Interviewer: The target is a CagY family CD-EC repeat-containing protein from Helicobacter pylori, possibly just one domain of it, and the design is a 63-residue minibinder.

Target: LLTPEARKKLEEAKKSVRAYLDCVSKAKNEAERKECEKLLTPEARKLLEEAKESVKAYKDCVSRARNEKEKQECEKLLTPEARKFLENQALDCLKNAKTDEERKECLKDLPKDLQKKVLAKESVRVYLDCVSKAKNEAEKKECEKLLTPEARKLLEQEVKKSVKAYLDCVSRARNEKE

Starting binder: MSIDEMFEEFEEKLEKSGSAFDVVLEFAKELKELAENSSDPSDAARALKYADYFEKLFQEILS

The predicted pose of the binder on its target:
């Protein structure tokens, strides 16, 4: 087992990889993607490379699978970081897809639970884009049609979590000196 | 209405609402309106800073 210090470094590396992958997912061009690399420690770079190898091994495993049981066994090859990497790839794929067939291809061979998560996130993304372009309350209400039940639940959970964290920070600042 | 009172009202609405994202969007709009109508530059700057955070919140949700 790892020492307490080694466990702390591993957890910091995991956070670094996730921060990097989140940064890349938001980047609009190559320059912004390169700026994200500043979030990677040496340990995180190694963990990221391991995640990429895990994804490759998973895809190779699935390509050889003859049935659903064998595909499910392939899921054991995925680390948490690899699953996040796959998630980002699928979301990027969906962002660029123009037909239902292209969208099905983006989701092909993903673990079923990941497919559900990716579809919910895509629904939220399309909804938020719709709202950002809406010019009045009627147009904003029409955007709600883009939210699936799963996407609405995801949006509510994440909004409440993020807002609560921010409000705790703001409240602490006001109490210390106002 | 003060920024502090706006936050208290916002927190109450957030607890009672079935649609947190709607409450947050409206709050960001209210903060921008405060900034535009305020004669106190310090309050206006604070309100814009808070509004900017809430408008960017949704990008964080997708990550």
């Amino acid at each position: 087992l790892l020492t307490p210090e080694a466990r702390k470094k591993l957890e910091e590396a995991k956070k670094s990889v996730r921060a990097y992958l989140d940064c890349v997912s938001k980047a609009k061009n190559e320059a912004e993607r390169k700026e994200c690399e500043k979030l990677l420690t040496p340990e995180a770079r190694k963990l990221l490379e391991e995640a990429k190898e895990s994804v490759k091994a998973y895809k190779d495993c699935v390509s050889r699978a003859r049935n659903e049981k064998e595909k499910q066994e392939c899921e054991k090859l995925l680390t948490p970081e690899a699953r996040k990497f796959l998630e980002n790839q699928a979301l990027d794929c969906l962002k660029n897809a123009k037909t239902d067939e292209e969208r099905k291809e983006c989701l092909k061979d993903l673990p079923k639970d990941l497919q559900k998560k990716v579809l919910a996130k895509e629904s939220v993304r399309v909804y938020l884009d719709c709202v950002s372009k809406a010019k009045n309350e009627a147009e904003k209400k029409e955007c709600e049609k883009l939210l699936t039940p799963e996407a609405r639940k995801l949006l509510e959970q994440e909004v409440k979590k993020s807002v609560k964290a921010y409000l705790d920070c703001v409240s602490r600042a006001r109490n210390e000196k106002e | 209405m003060s920024i502090d009172e706006m936050f208290e009202e916002f927190e109450e609405k957030l607890e009672k609402s079935g649609s947190a994202f709607d409450v947050v969007l409206e709050f960001a709009k209210e903060l921008k309106e405060l900034a535009e109508n305020s004669s106190d530059p310090s309050d206006a700057a604070r309100a814009l800073k808070y509004a900017d955070y809430f408008e960017k919140l949704f990008q964080e949700i997708l990550s």

What is the site like?

Designer: It is mostly helical, with nonpolar target residues such as L155, V159, V163, Y166 and L167 bordered by charged ones. All three binder helices touch it. The structures are computed, and every binding outcome is a prediction rather than a measurement.

Interviewer: Each candidate is compared with the running best, initially the starting binder. Is A20K better, worse or a tie?

Designer: Predicted to be far worse. In helix 2, the binder's A20 sits against target V159 and K160, with its backbone hydrogen-bonded to E156. With lysine, no reliable pose emerges. A long, positive side chain probably fits badly so close to K160.

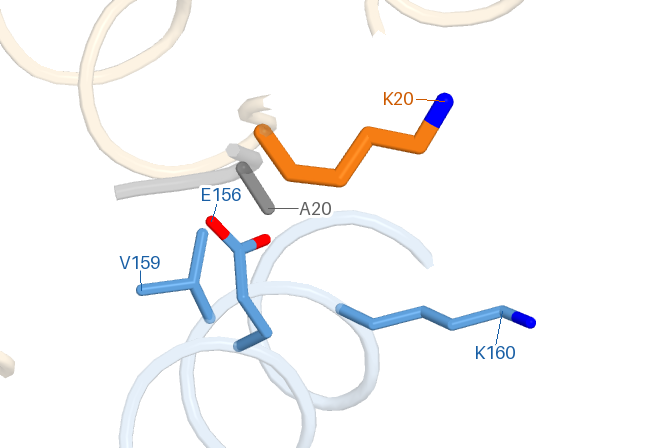
A20K beside target E156, V159 and K160, with the old side chain gray, the new one orange and target residues blue. These views use one predicted model apiece and draw its polar contacts as dashes; the description keeps to bonds found in a majority of the models.

Interviewer: Suppose L57Y is introduced. Is binding predicted to drop?

Designer: Yes, steeply. The binder's L57, in helix 3, rests on target S162. The tyrosine version has no dependable placement, which suggests the rigid ring is too bulky here.

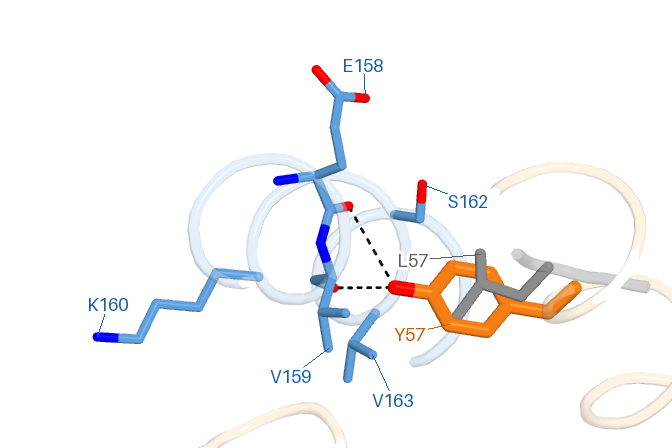
L57Y with target E158, V159, K160, S162 and V163.

Interviewer: In which direction does L57M push binding?

Designer: Upward, in the prediction. Methionine keeps the contact with target S162 and also reaches V163, perhaps because an unbranched, flexible chain adapts to the space. Elsewhere, binder D22 gains a salt bridge to target K140, while binder F54 and F58 give up some packing. This becomes the running best.

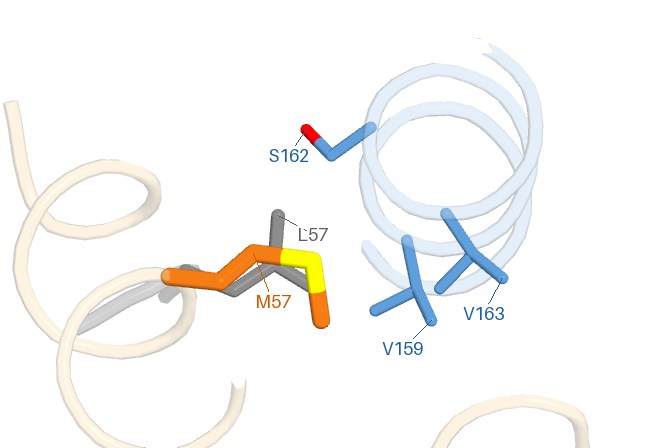
L57M with target V159, S162 and V163.

Interviewer: Is A20V a favourable change?

Designer: No, it is predicted to be unfavourable. Valine retains alanine's contacts with target E156, V159 and K160, but binder F21 loses target V131 and the bridge to K140 goes. Despite new hydrogen bonds elsewhere, I infer that even modest extra bulk at position 20 disturbs the fit.

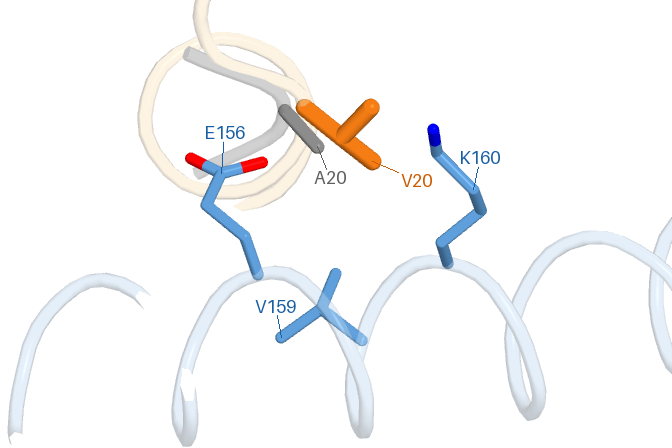
A20V with target E156, V159 and K160.

Interviewer: Does I61H raise, lower or preserve binding?

Designer: It lowers predicted binding. The binder's I61, near the end of helix 3, lies against target L128, E158 and V159. Histidine leaves the pose uncertain, plausibly because a polar ring suits these largely greasy neighbours less well.

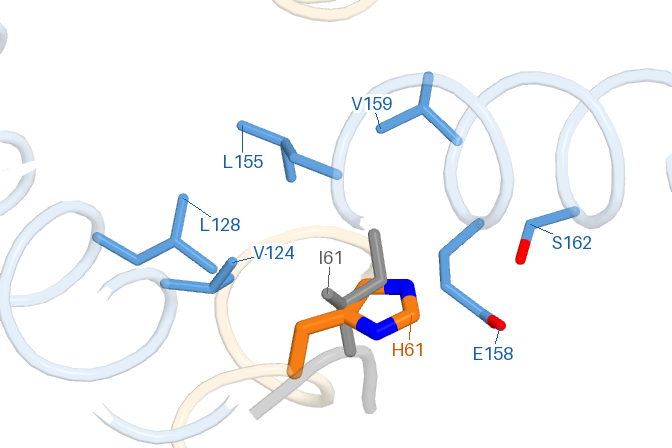
I61H with target V124, L128, L155, E158, V159 and S162.

Interviewer: Is D4Q bad news for binding?

Designer: Neither good nor bad, as modelled. The binder's D4, early in helix 1, forms a salt bridge with target R174, which neutral glutamine only grazes. That bridge seems to contribute little. The running best keeps D4.

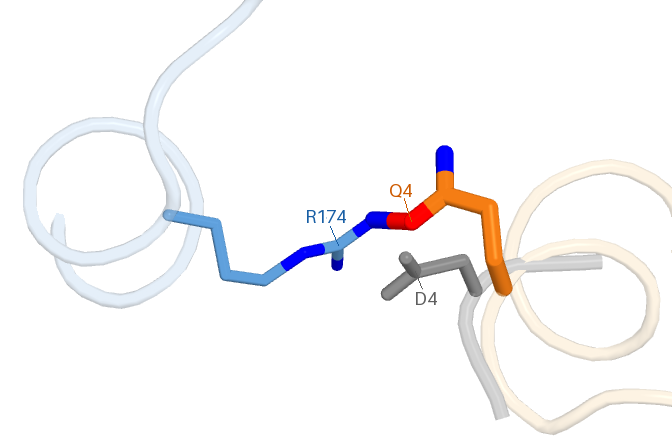
D4Q with target R174.

Interviewer: How would you tag K29Y: better, worse or tie?

Designer: Worse, by prediction. The binder's K29, in helix 2, has no consistent partner, whereas tyrosine leans on target K140. Other contacts appear too, but in helix 1, binder F7 loses target L167, F10 loses V163 and D4 loses R174. The gains apparently fail to cover those losses.

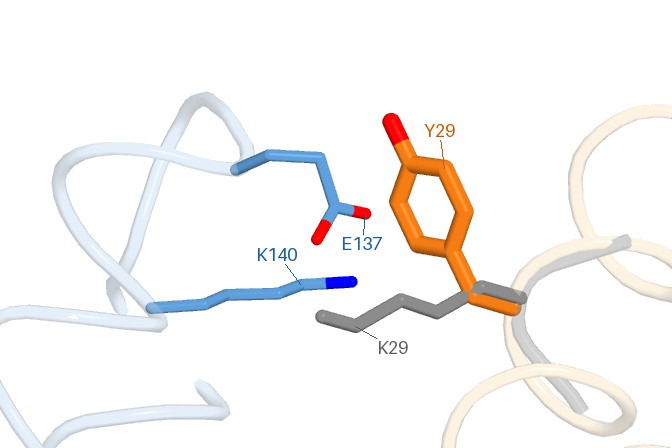
K29Y with target E137 and K140, the old binder laid onto the new pose.

Interviewer: Assume Y50F is made. Is binding expected to fall?

Designer: Yes, it is expected to fall. The binder's Y50, in helix 3, touches target Y166 and V170, and phenylalanine keeps only Y166. Packing is also gained and lost elsewhere. The hydroxyl may help seat the ring, though no hydrogen bond to the target is evident to explain it.

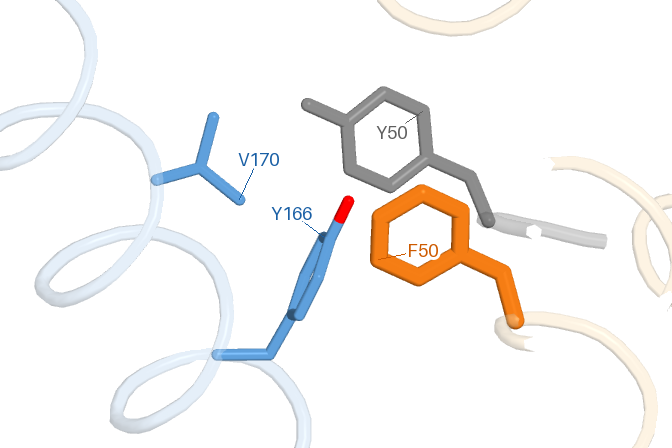
Y50F with target Y166 and V170.

Interviewer: Which way does D22R move binding?

Designer: Sharply upward, the prediction says. In helix 2, the binder's D22 pairs with target K140, but in the starting design it also lies near the negative E144. Arginine packs against E144 and forms a salt bridge with it, so a positive charge seems the better match, even with target R152 nearby. Helix 1 also shifts its contacts toward target Y166. The running best now carries L57M+D22R.

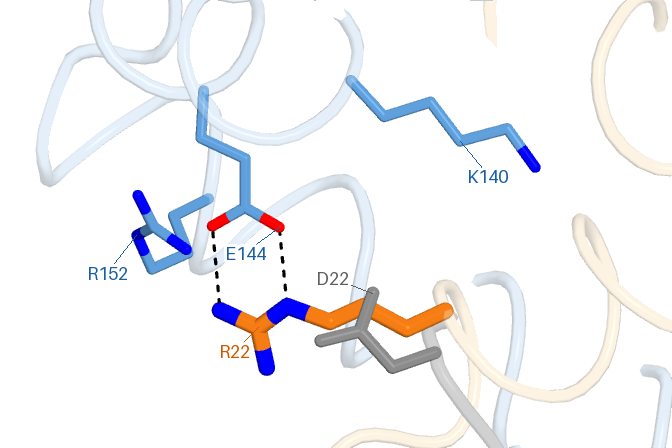
D22R with target K140, E144 and R152.

Interviewer: Would M57Y be favourable?

Designer: No, the predicted effect is strongly unfavourable. The binder's M57 now nestles against target V159 and S162, and tyrosine again yields no trustworthy pose. The same result in both backgrounds supports the idea that the ring doesn't fit.

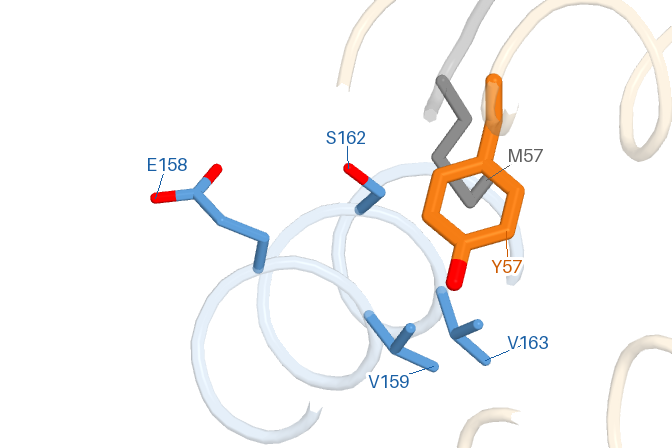
M57Y with target E158, V159, S162 and V163.

Interviewer: Does L62F raise binding, lower it or leave it intact?

Designer: It lowers it greatly in the prediction. At the end of helix 3, binder L62 contacts target V124 and R125. Phenylalanine keeps V124, leaves R125 and reaches K121, L154, L155 and E158, while helix 1 trades Y166 for its earlier partners. The ring may displace the binder, but the contacts alone don't explain so large a loss.

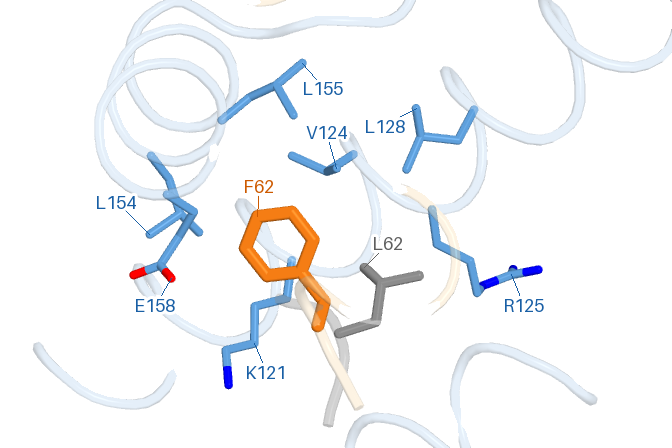
L62F with target K121, V124, R125, L128, L154, L155 and E158.

Interviewer: Does K29P spell bad news?

Designer: No, predicted binding stays about level. The binder's K29 now sits near the like-charged target K140, which proline scarcely brushes. Relief from repulsion might offset proline's usual cost to a helix. K29 stays.

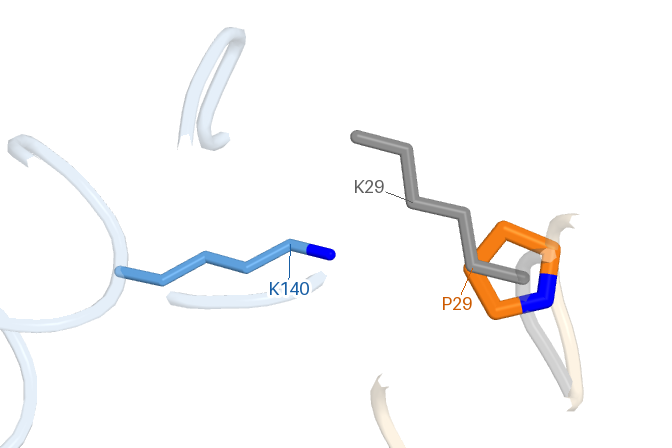
K29P with target K140.

Interviewer: Better, worse or tie for F54H?

Designer: Predicted worse. The binder's F54, in helix 3, packs against target Y166. Histidine keeps that contact and adds a hydrogen bond, but binder E11 loses its own bond to Y166, and binder L14 loses target V163. A nonpolar ring seems more useful here than the new bond.

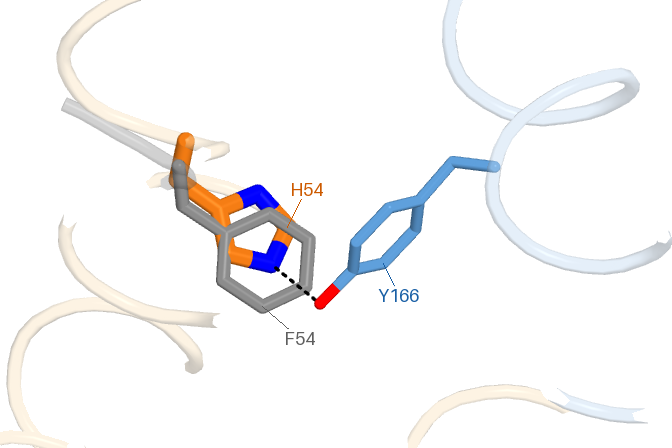
F54H with target Y166.

Interviewer: If Y53D is introduced, is binding predicted to drop?

Designer: No, it is predicted to rise. The binder's Y53, also in helix 3, lies against target Y166. Aspartate still touches it and adds a hydrogen bond. Meanwhile binder F7 and F10 leave Y166 for target L167, and F10 regains V163. A small hydrogen-bond acceptor may both hold the tyrosine and let helix 1 settle. Y53D joins the running best.

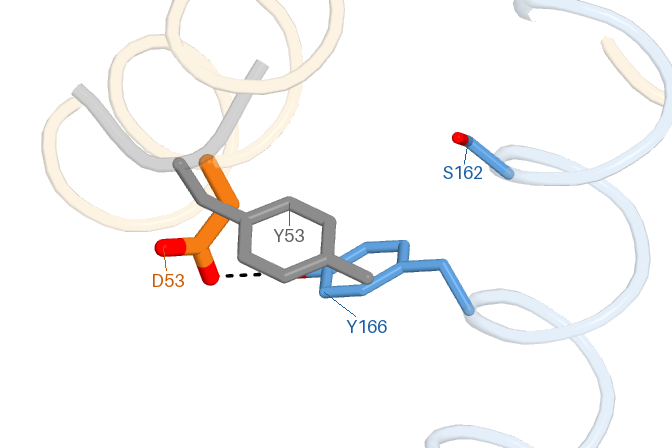
Y53D with target S162 and Y166.

Interviewer: In which direction does D53F take binding?

Designer: Downward, as computed. Phenylalanine touches target Y166 but cannot make aspartate's hydrogen bond. Binder F7 and F10 lose their hold on target L167, and F10 on V163, though binder E11 gains a bridge to target R174. Both aromatics trail aspartate, consistent with a preference for a small polar group.

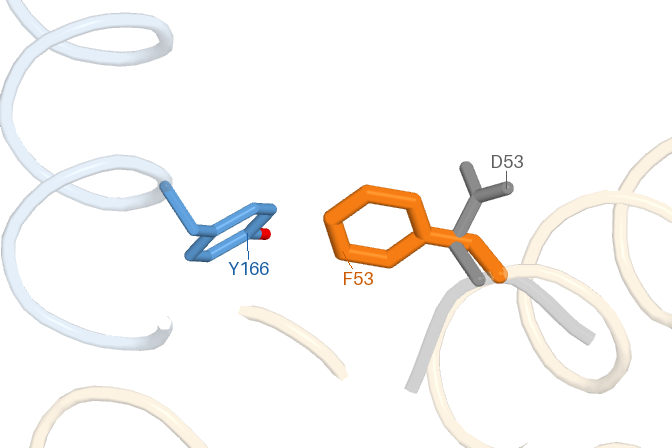
D53F with target Y166.

Interviewer: Is I61E favourable for binding?

Designer: No, it is predicted to be highly unfavourable. The binder's I61 now packs against target L154, L155 and E158, whereas glutamate only skims L128. The pose shifts, and binder F21 loses target L147 and E156. A negative charge beside leucines and E158 is probably costly, and histidine's result also points to a need for nonpolar character.

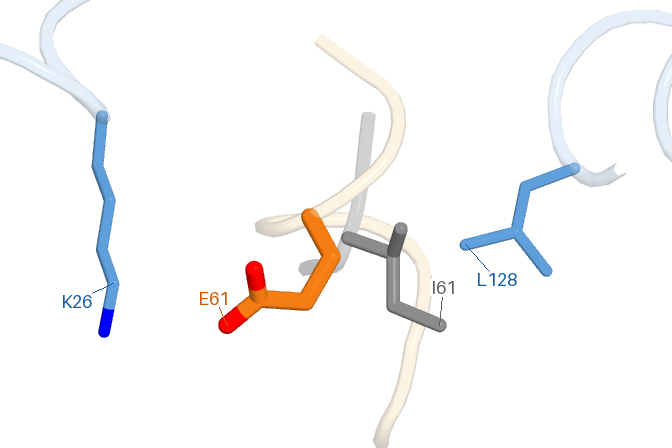
I61E with target K26 and L128, the old binder laid onto the new pose.

Interviewer: Does F10R raise, lower or preserve binding?

Designer: It lowers predicted binding substantially. In helix 1, binder F10 covers target V163 and L167. Arginine finds no lasting contact, and binder L14 loses V163 as well. A charged side chain seems a poor cover for that hydrophobic patch.

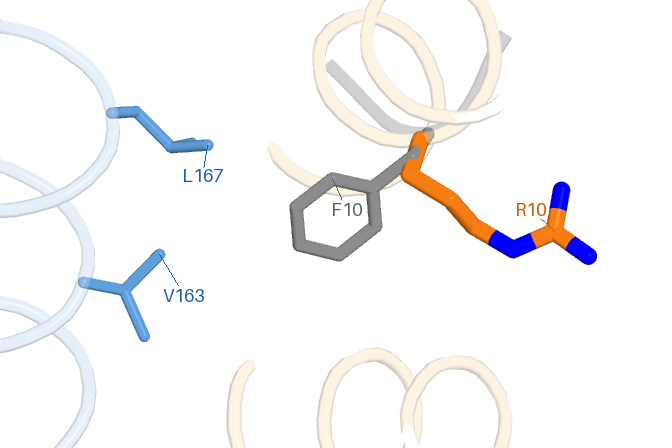
F10R with target V163 and L167.

Interviewer: Which design is best overall?

Designer: The one carrying D22R+Y53D+L57M. It is predicted to bind far better than the starting binder, with a confidently modelled interface.

Final binder: MSIDEMFEEFEEKLEKSGSAFRVVLEFAKELKELAENSSDPSDAARALKYADDFEKMFQEILS

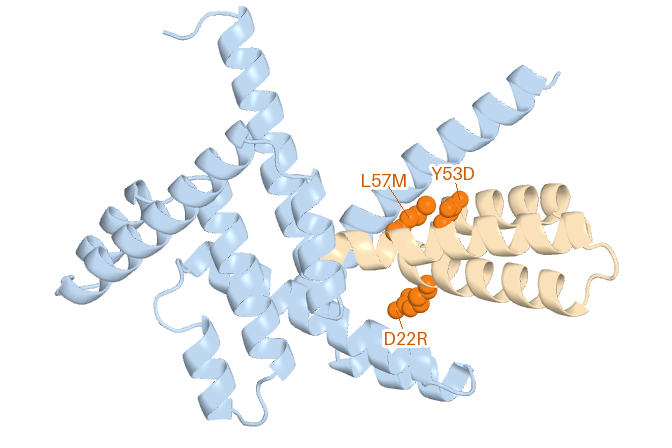
The whole final complex, with the target pale blue, the binder pale orange and side chains that differ from the start as orange spheres.

Interviewer: What does this target want from a binder?

Designer: The predictions favour a nonpolar core with a few well-placed polar groups. In helix 1, binder F10 covers target V163 and L167, flanked by F7 and L14. In helix 2, they favour a small alanine at 20 and arginine at 22 to pair with target E144. Binder F21 spreads from target Y127 to V159, although no candidate tests it.

In helix 3, they favour tyrosine at 50, aspartate at 53 and phenylalanine at 54 around target Y166, flexible methionine at 57 against S162 and V163, and aliphatic side chains at 61 and 62. The charge at binder position 4 appears dispensable.

They argue against extra bulk at 20, tyrosine at 29 or 57, phenylalanine at 62, aromatics at 53, and polar or charged replacements at 10, 54 and 61. Extra contacts alone are a poor guide, since several changes add them and still weaken predicted binding.